Interviewer: A leucine in a helix of the target lies against the starting binder's sheet. That target is a cyclophilin-like domain-containing protein from Alicyclobacillus, possibly just one domain of it, and the binder is a 94-residue minibinder.

The target sequence is MPRTIELGEDALTIRLSGLTSIAAFKRKIVIPYKFIANVDTAAPNLQSLIRLGGTSIGDIQDGHFWHGEDWYFLSYEHPDKVISLTLNDYYIGDRLYKVIVVGVDSHQDMKAMIEAKLDHH

The starting binder is DYSIVEIKFKPDLEEEYREDVRNLLKKAYESNKKKGASKKALDSAKQAIKQVENGDSDYSLVLQLSVKDGYYYIKFRVYKNGNLLEPFYYKQKI

A model of the two together, with the target as the first chain:
């Protein structure tokens, strides 16, 4: 599977592999639940506001994108089959990431599981 | 219509990332061999596989990515000291 979300006690872990990992230069993202403000199952419309710094082919997005001083990580082929995480104060290095979007199988079930973790914390 | 990914073969490439690159190159090699690609193209793929393992910074890899009919199409361009070797190709389902 090219993308998985693993739910730990205090954080979720996104793992990428294969072509998507290669294209994004990214294998692993660890996000403590305290930084997650919201979970959605469709990619937001970022096209008109995002200055692209990644790979973009039609609906397919893969990489690191920015607008102003805010960063976005996108990795999906189908914008309606994703987990979209809205974040507060989450940094990778010195870059502030506002939204992370990853395509996953069973995205509705994954949303419910993440929300259960957020409610517990 | 193309997206470009450049990968330099540095000794400090993260191991799991290196493994992903190597595995993609091996799949491309086998596909090109099965399709009867030229000896030069097969040699380019073999060199890329070897040199990503070795971390030889004289080599770099460029992927040209496009999408058509539910497939990723990948053209592999391997450079040795800036000189382009014979390219090879791969496609995989989205």

How do they fit together?

Designer: The structures and binding effects here are all model predictions, and experiments might show something different. That leucine is the target's L19. The binder's strands cover it and reach target T55 and I57, while the binder's first helix lies against target I22, F25 and R27. Each round makes a mutation in the binder and compares it with the incumbent, the best design so far.

Interviewer: What does L65I, in the second strand, do?

Designer: Computed binding is about level, so the incumbent stays. Leucine rests against target L19, whereas isoleucine only grazes L19, T55 and I57, and binder Q92 loses its contact with L19. The two side chains are equally large and nonpolar, which may be why the looser fit is tolerated.

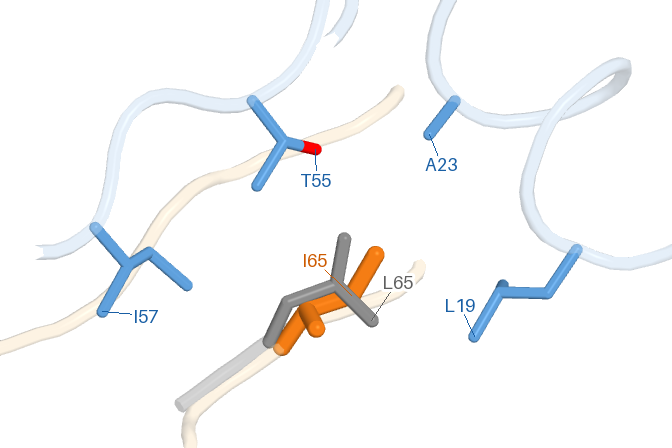
L65I is shown with target L19, A23, T55 and I57, with the old side chain gray, the new one orange and target residues blue. Throughout, dashed lines are the polar contacts of just the one model drawn; only those that persist from model to model count as bonds in the text.

Interviewer: And E6F, in the first strand?

Designer: Computed binding goes down, and the mutation is dropped. Glutamate and phenylalanine both only brush target F25, so the ring finds no real aromatic partner. Elsewhere, binder L65 gains contact with target T55, and binder E16 loses its salt bridge to target R27. The contacts at position 6 don't explain the decline.

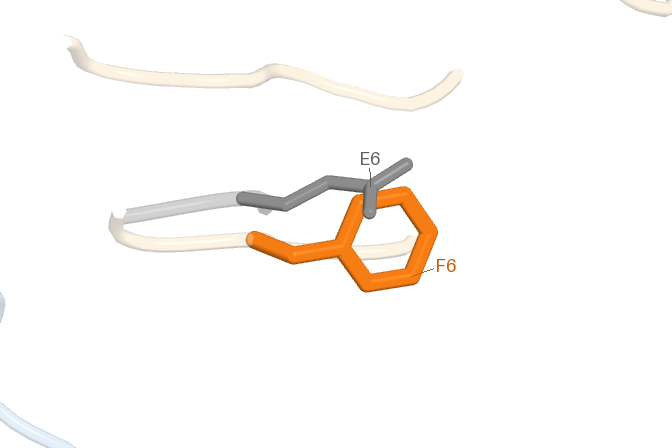
E6F is shown in close-up, with no target residue near enough to be drawn.

Interviewer: How about Y72E, in the third strand?

Designer: This lowers computed binding and isn't kept. Tyrosine lies against target L19 and I60 and hydrogen-bonds to target E77. Glutamate retains only a faint touch on L19, and it probably suffers from bringing negative charge near E77. Binder I7 gains contact with target I22, but the binder's E16 salt bridge and Q92 contact are lost.

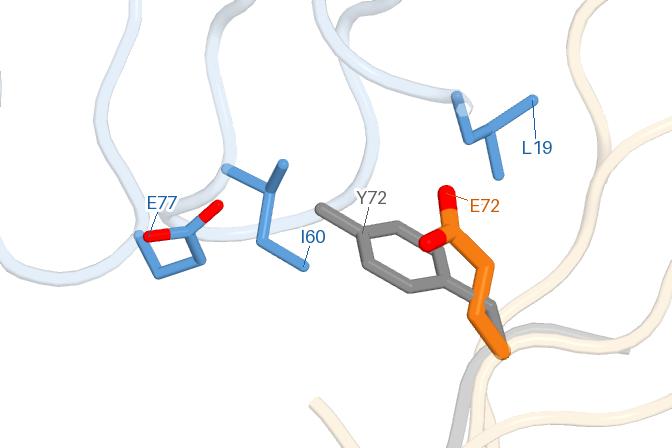
Y72E is shown with target L19, I60 and E77.

Interviewer: What happens with V21I, in the first helix?

Designer: There is no real change in computed binding, and valine stays. Both side chains sit against target I22. The extra carbon reaches no new partner, so valine seems to supply enough nonpolar surface already.

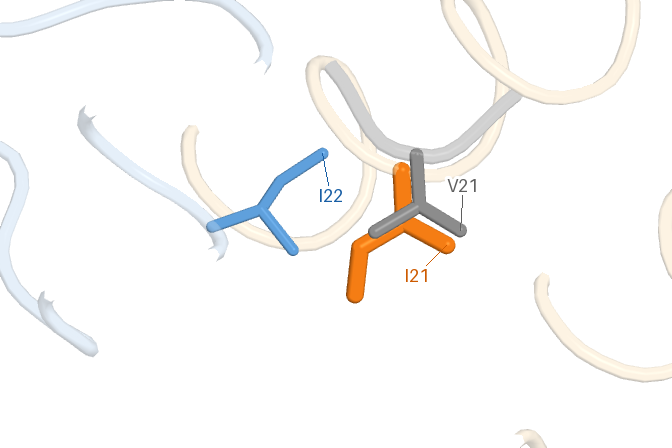
V21I is shown with target I22.

Interviewer: What about its neighbour, with D20Y?

Designer: Computed binding falls steeply, and the incumbent stands. Aspartate nestles against target S17, G18, I22 and R27. It hydrogen-bonds to S21 and the backbone of G18, and forms a salt bridge with R27. With tyrosine there is no reliable prediction of how the binder sits. A bulky, neutral ring presumably cannot replace a small carboxylate in that polar network.

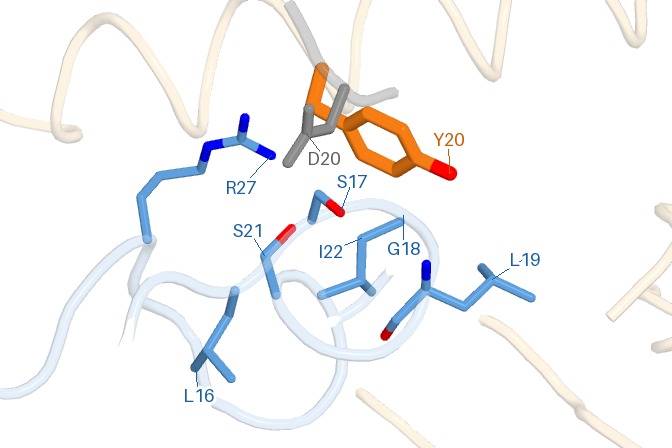
D20Y is shown with target L16, S17, G18, L19, S21, I22 and R27.

Interviewer: And L24P, further along that helix?

Designer: Computed binding goes down sharply, so it is discarded. Leucine contacts target I22, while the proline variant has no dependable placement on the target. Proline lacks the backbone NH that a helix uses for hydrogen bonding, so it may distort the helix as well as remove the leucine contact.

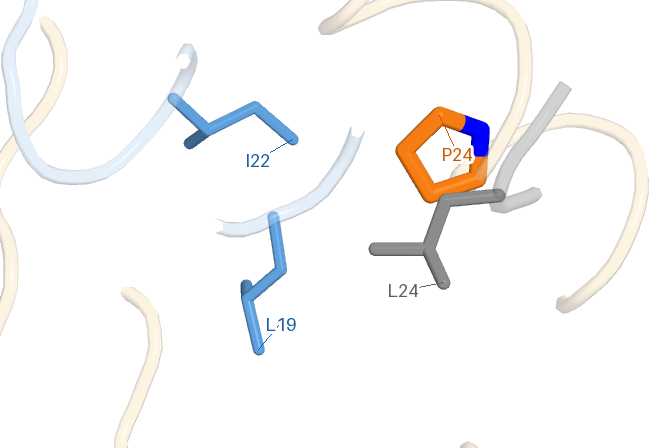
L24P is shown with target L19 and I22.

Interviewer: What does L24I do at the same position?

Designer: Down goes computed binding, though less severely, and leucine remains. Isoleucine still meets target I22. Nearby, binder V5 trades target A23 for T55, and binder I7 picks up I22. Branching next to the backbone may suit this helix less well, but the contacts offer no clear cause.

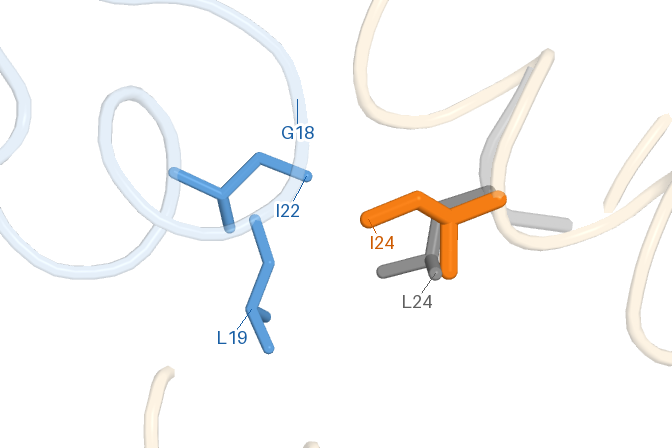
L24I is shown with target G18, L19 and I22.

Interviewer: How does Q92E, in the fourth strand, fare?

Designer: Computed binding holds roughly steady, and the mutation isn't adopted. Glutamine lies against target L19, and glutamate only skims it. Since loosening the contact and adding a charge make so little difference, this position seems peripheral.

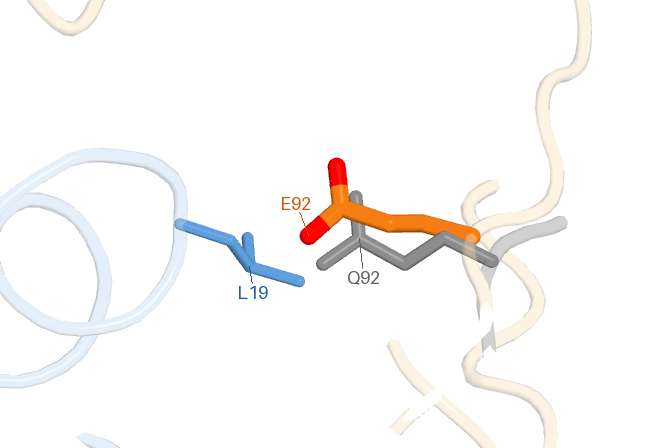
Q92E is shown with target L19.

Interviewer: Back in the second strand, what about L65G?

Designer: It brings a large drop in computed binding and is rejected. Leucine covers target L19, but with glycine the binder's position becomes uncertain. Removing the side chain probably leaves a gap at the interface, and glycine's flexibility may also weaken the strand.

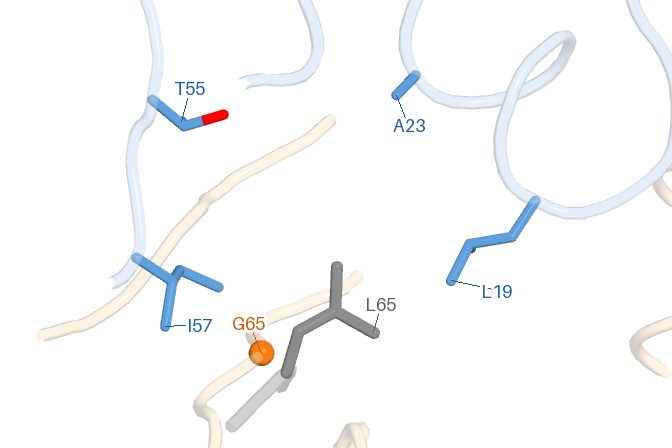
L65G is shown with target L19, A23, T55 and I57.

Interviewer: And L65S?

Designer: Computed binding goes down, so the incumbent stays. Serine gives up target L19 and merely grazes I57. Binder S3 and V5 gain contacts with target G54, but binder Y72 loses its hydrogen bond to target E77. Taken with glycine and isoleucine, this suggests that position 65 needs some bulk.

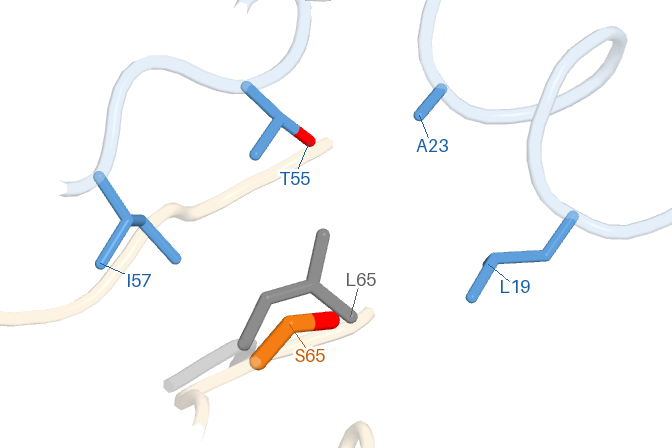
L65S is shown with target L19, A23, T55 and I57.

Interviewer: What comes of S3T, in the first strand?

Designer: Computed binding is essentially unchanged, and serine is retained. Either residue rests against target T55 and I57. Threonine keeps the hydroxyl and adds a methyl group, for which there appears to be room but no particular use.

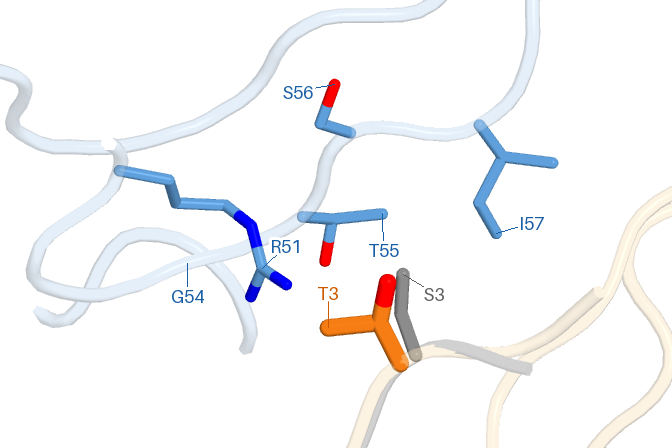
S3T is shown with target R51, G54, T55, S56 and I57.

Interviewer: And D1S, at the binder's N-terminus?

Designer: Computed binding goes up, making this the new incumbent. Aspartate has no lasting contact with the target, and serine only brushes target I57, so direct contacts hardly explain the gain. Removing a negative charge might help near the target loop that carries D59 and D62. Binder E16 also loses its salt bridge to target R27, which suggests that this bridge is dispensable.

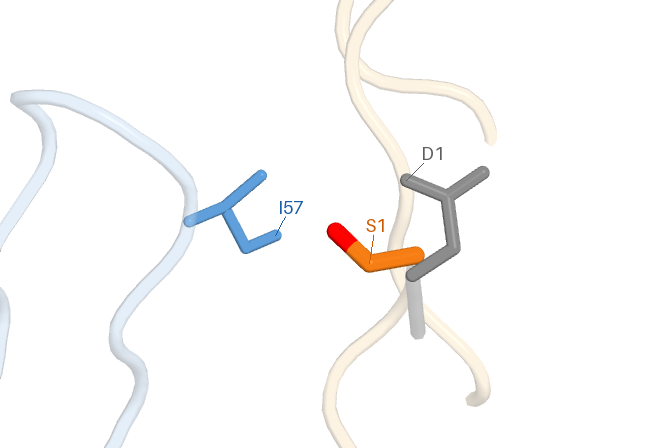
D1S is shown with target I57.

Interviewer: With S1 in place, what does L65Y do?

Designer: It raises computed binding and is carried forward. Tyrosine keeps leucine's contact with target L19 and also reaches target D62, forming a hydrogen bond. That fits the apparent need for bulk here, with a hydroxyl added that can donate to a carboxylate.

The binder also shifts on the target. Its S1 now contacts target I60 and hydrogen-bonds to the backbone of D59, and its Y2 pairs backbone to backbone with target I57. Meanwhile binder S3 leaves target T55 and I57, and binder Y17 leaves target S21. The gain may owe something to this new seating as well as to the ring.

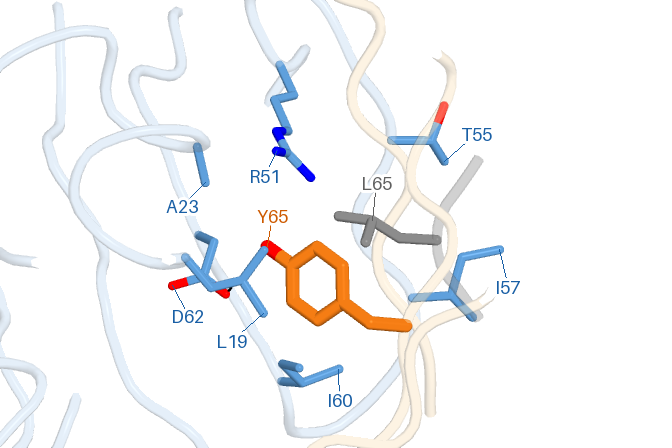
L65Y is shown with target L19, A23, R51, T55, I57, I60 and D62.

Interviewer: How does that design respond to Y72I?

Designer: Computed binding plunges, and tyrosine stays. In this incumbent it lies against target L19 and E77 and hydrogen-bonds to E77. With isoleucine, no trustworthy arrangement of the complex emerges. Glutamate is polar and isoleucine is nonpolar, yet both lose ground, so the position probably needs tyrosine's combination of a broad ring and a hydrogen-bond donor.

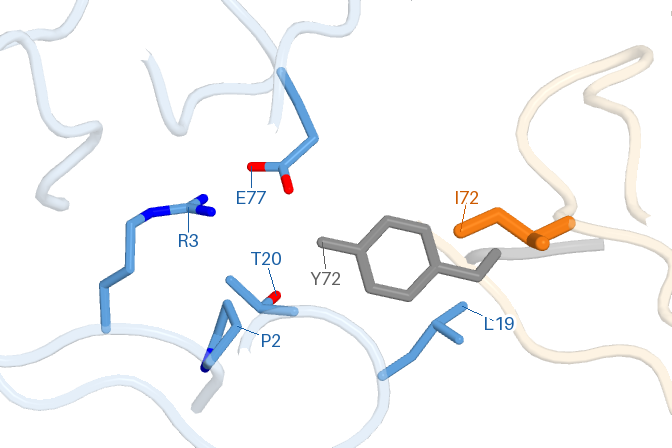
Y72I is shown with target P2, R3, L19, T20 and E77.

Interviewer: What about L63V, in the second strand?

Designer: Computed binding goes down a long way, and the mutation is set aside. Leucine only lightly touches target L19 and I22. Valine keeps just the touch on L19, and binder I7 loses its contact with I22. These changes seem too small for such a fall. Leucine may support the binder's own packing behind the interface, though that is a guess.

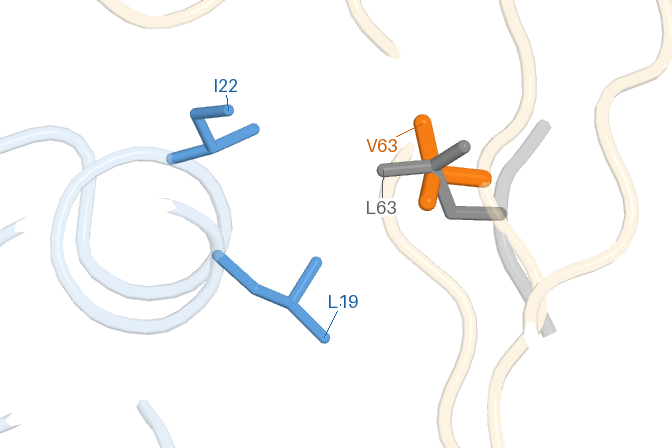
L63V is shown with target L19 and I22.

Interviewer: And E16W, in the first helix?

Designer: Computed binding goes up strongly, and this becomes the incumbent. Glutamate contacts only target R27, with a hydrogen bond from the binder's backbone. Tryptophan spreads across target F25, K26 and R27. Its broad ring plausibly suits both the phenylalanine and the long stems of lysine and arginine. Elsewhere, binder S1 gains contact with target D59 and binder Y65 with target A23, while binder I7 loses target I22.

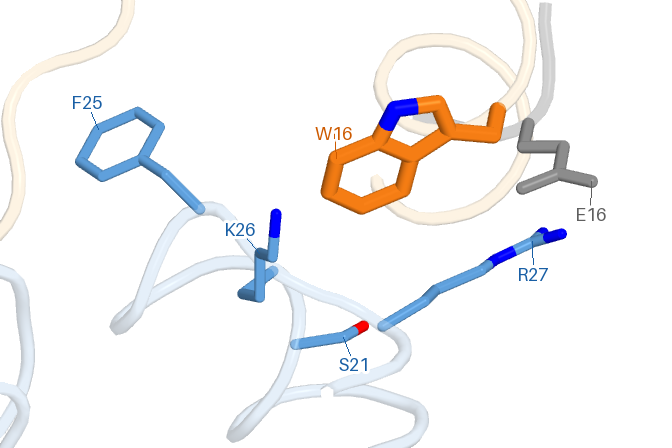
E16W is shown with target S21, F25, K26 and R27.

Interviewer: What does the same side chain do in L24W?

Designer: Here computed binding goes down, and leucine is kept. Tryptophan preserves the contact with target I22 and adds one with L19, so touching more of the target is no guarantee of improvement. It may crowd the space. Since proline and isoleucine also do worse, leucine's particular shape seems to suit this spot.

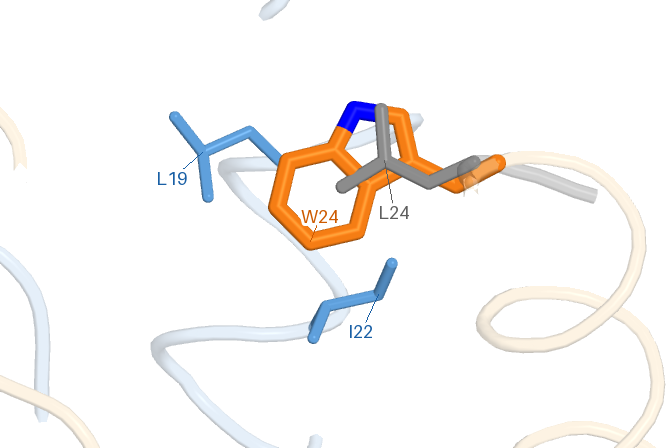
L24W is shown with target L19 and I22.

Interviewer: Which design comes out best overall?

Designer: The one carrying D1S, L65Y and E16W. Its computed binding is far above that of the start, and its interface is predicted with confidence.

Its sequence is SYSIVEIKFKPDLEEWYREDVRNLLKKAYESNKKKGASKKALDSAKQAIKQVENGDSDYSLVLQYSVKDGYYYIKFRVYKNGNLLEPFYYKQKI

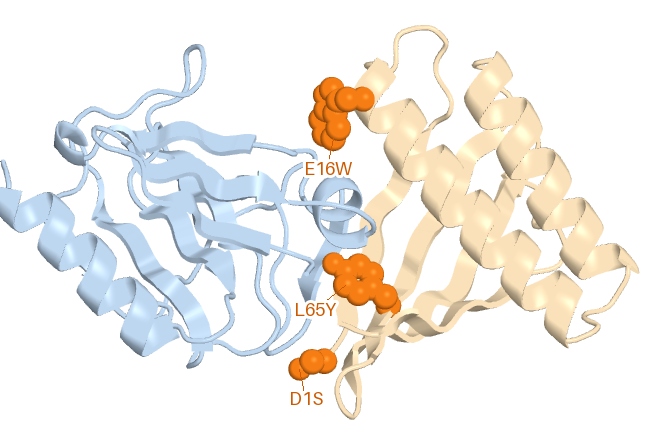
The whole final complex is shown with the target pale blue, the binder pale orange and the side chains that differ from the start as orange spheres.

Interviewer: So what does this target want from a binder?

Designer: The predictions favor nonpolar cover for target L19 and I22, with well-placed polar groups around it. Binder Y65, Y72 and I74 cover L19, and the tyrosines also hydrogen-bond to target D62 and E77, respectively. Binder Y17, V21 and L24 surround I22. A small acidic residue at binder position 20 serves target S21 and R27, and a tryptophan at 16 suits the target loop from F25 to R27. The binder's first strand makes backbone hydrogen bonds with target G53, T55 and I57, and serine is preferred to aspartate at the N-terminus just before it.

Conservative swaps at binder positions 3, 21 and 92 look neutral in the starting design. The predictions argue against tiny side chains at 65, shortening L63, giving up the tyrosine at 72, and putting a bulky ring at 20 or phenylalanine at 6. At position 24 they favor leucine over isoleucine, tryptophan and especially proline.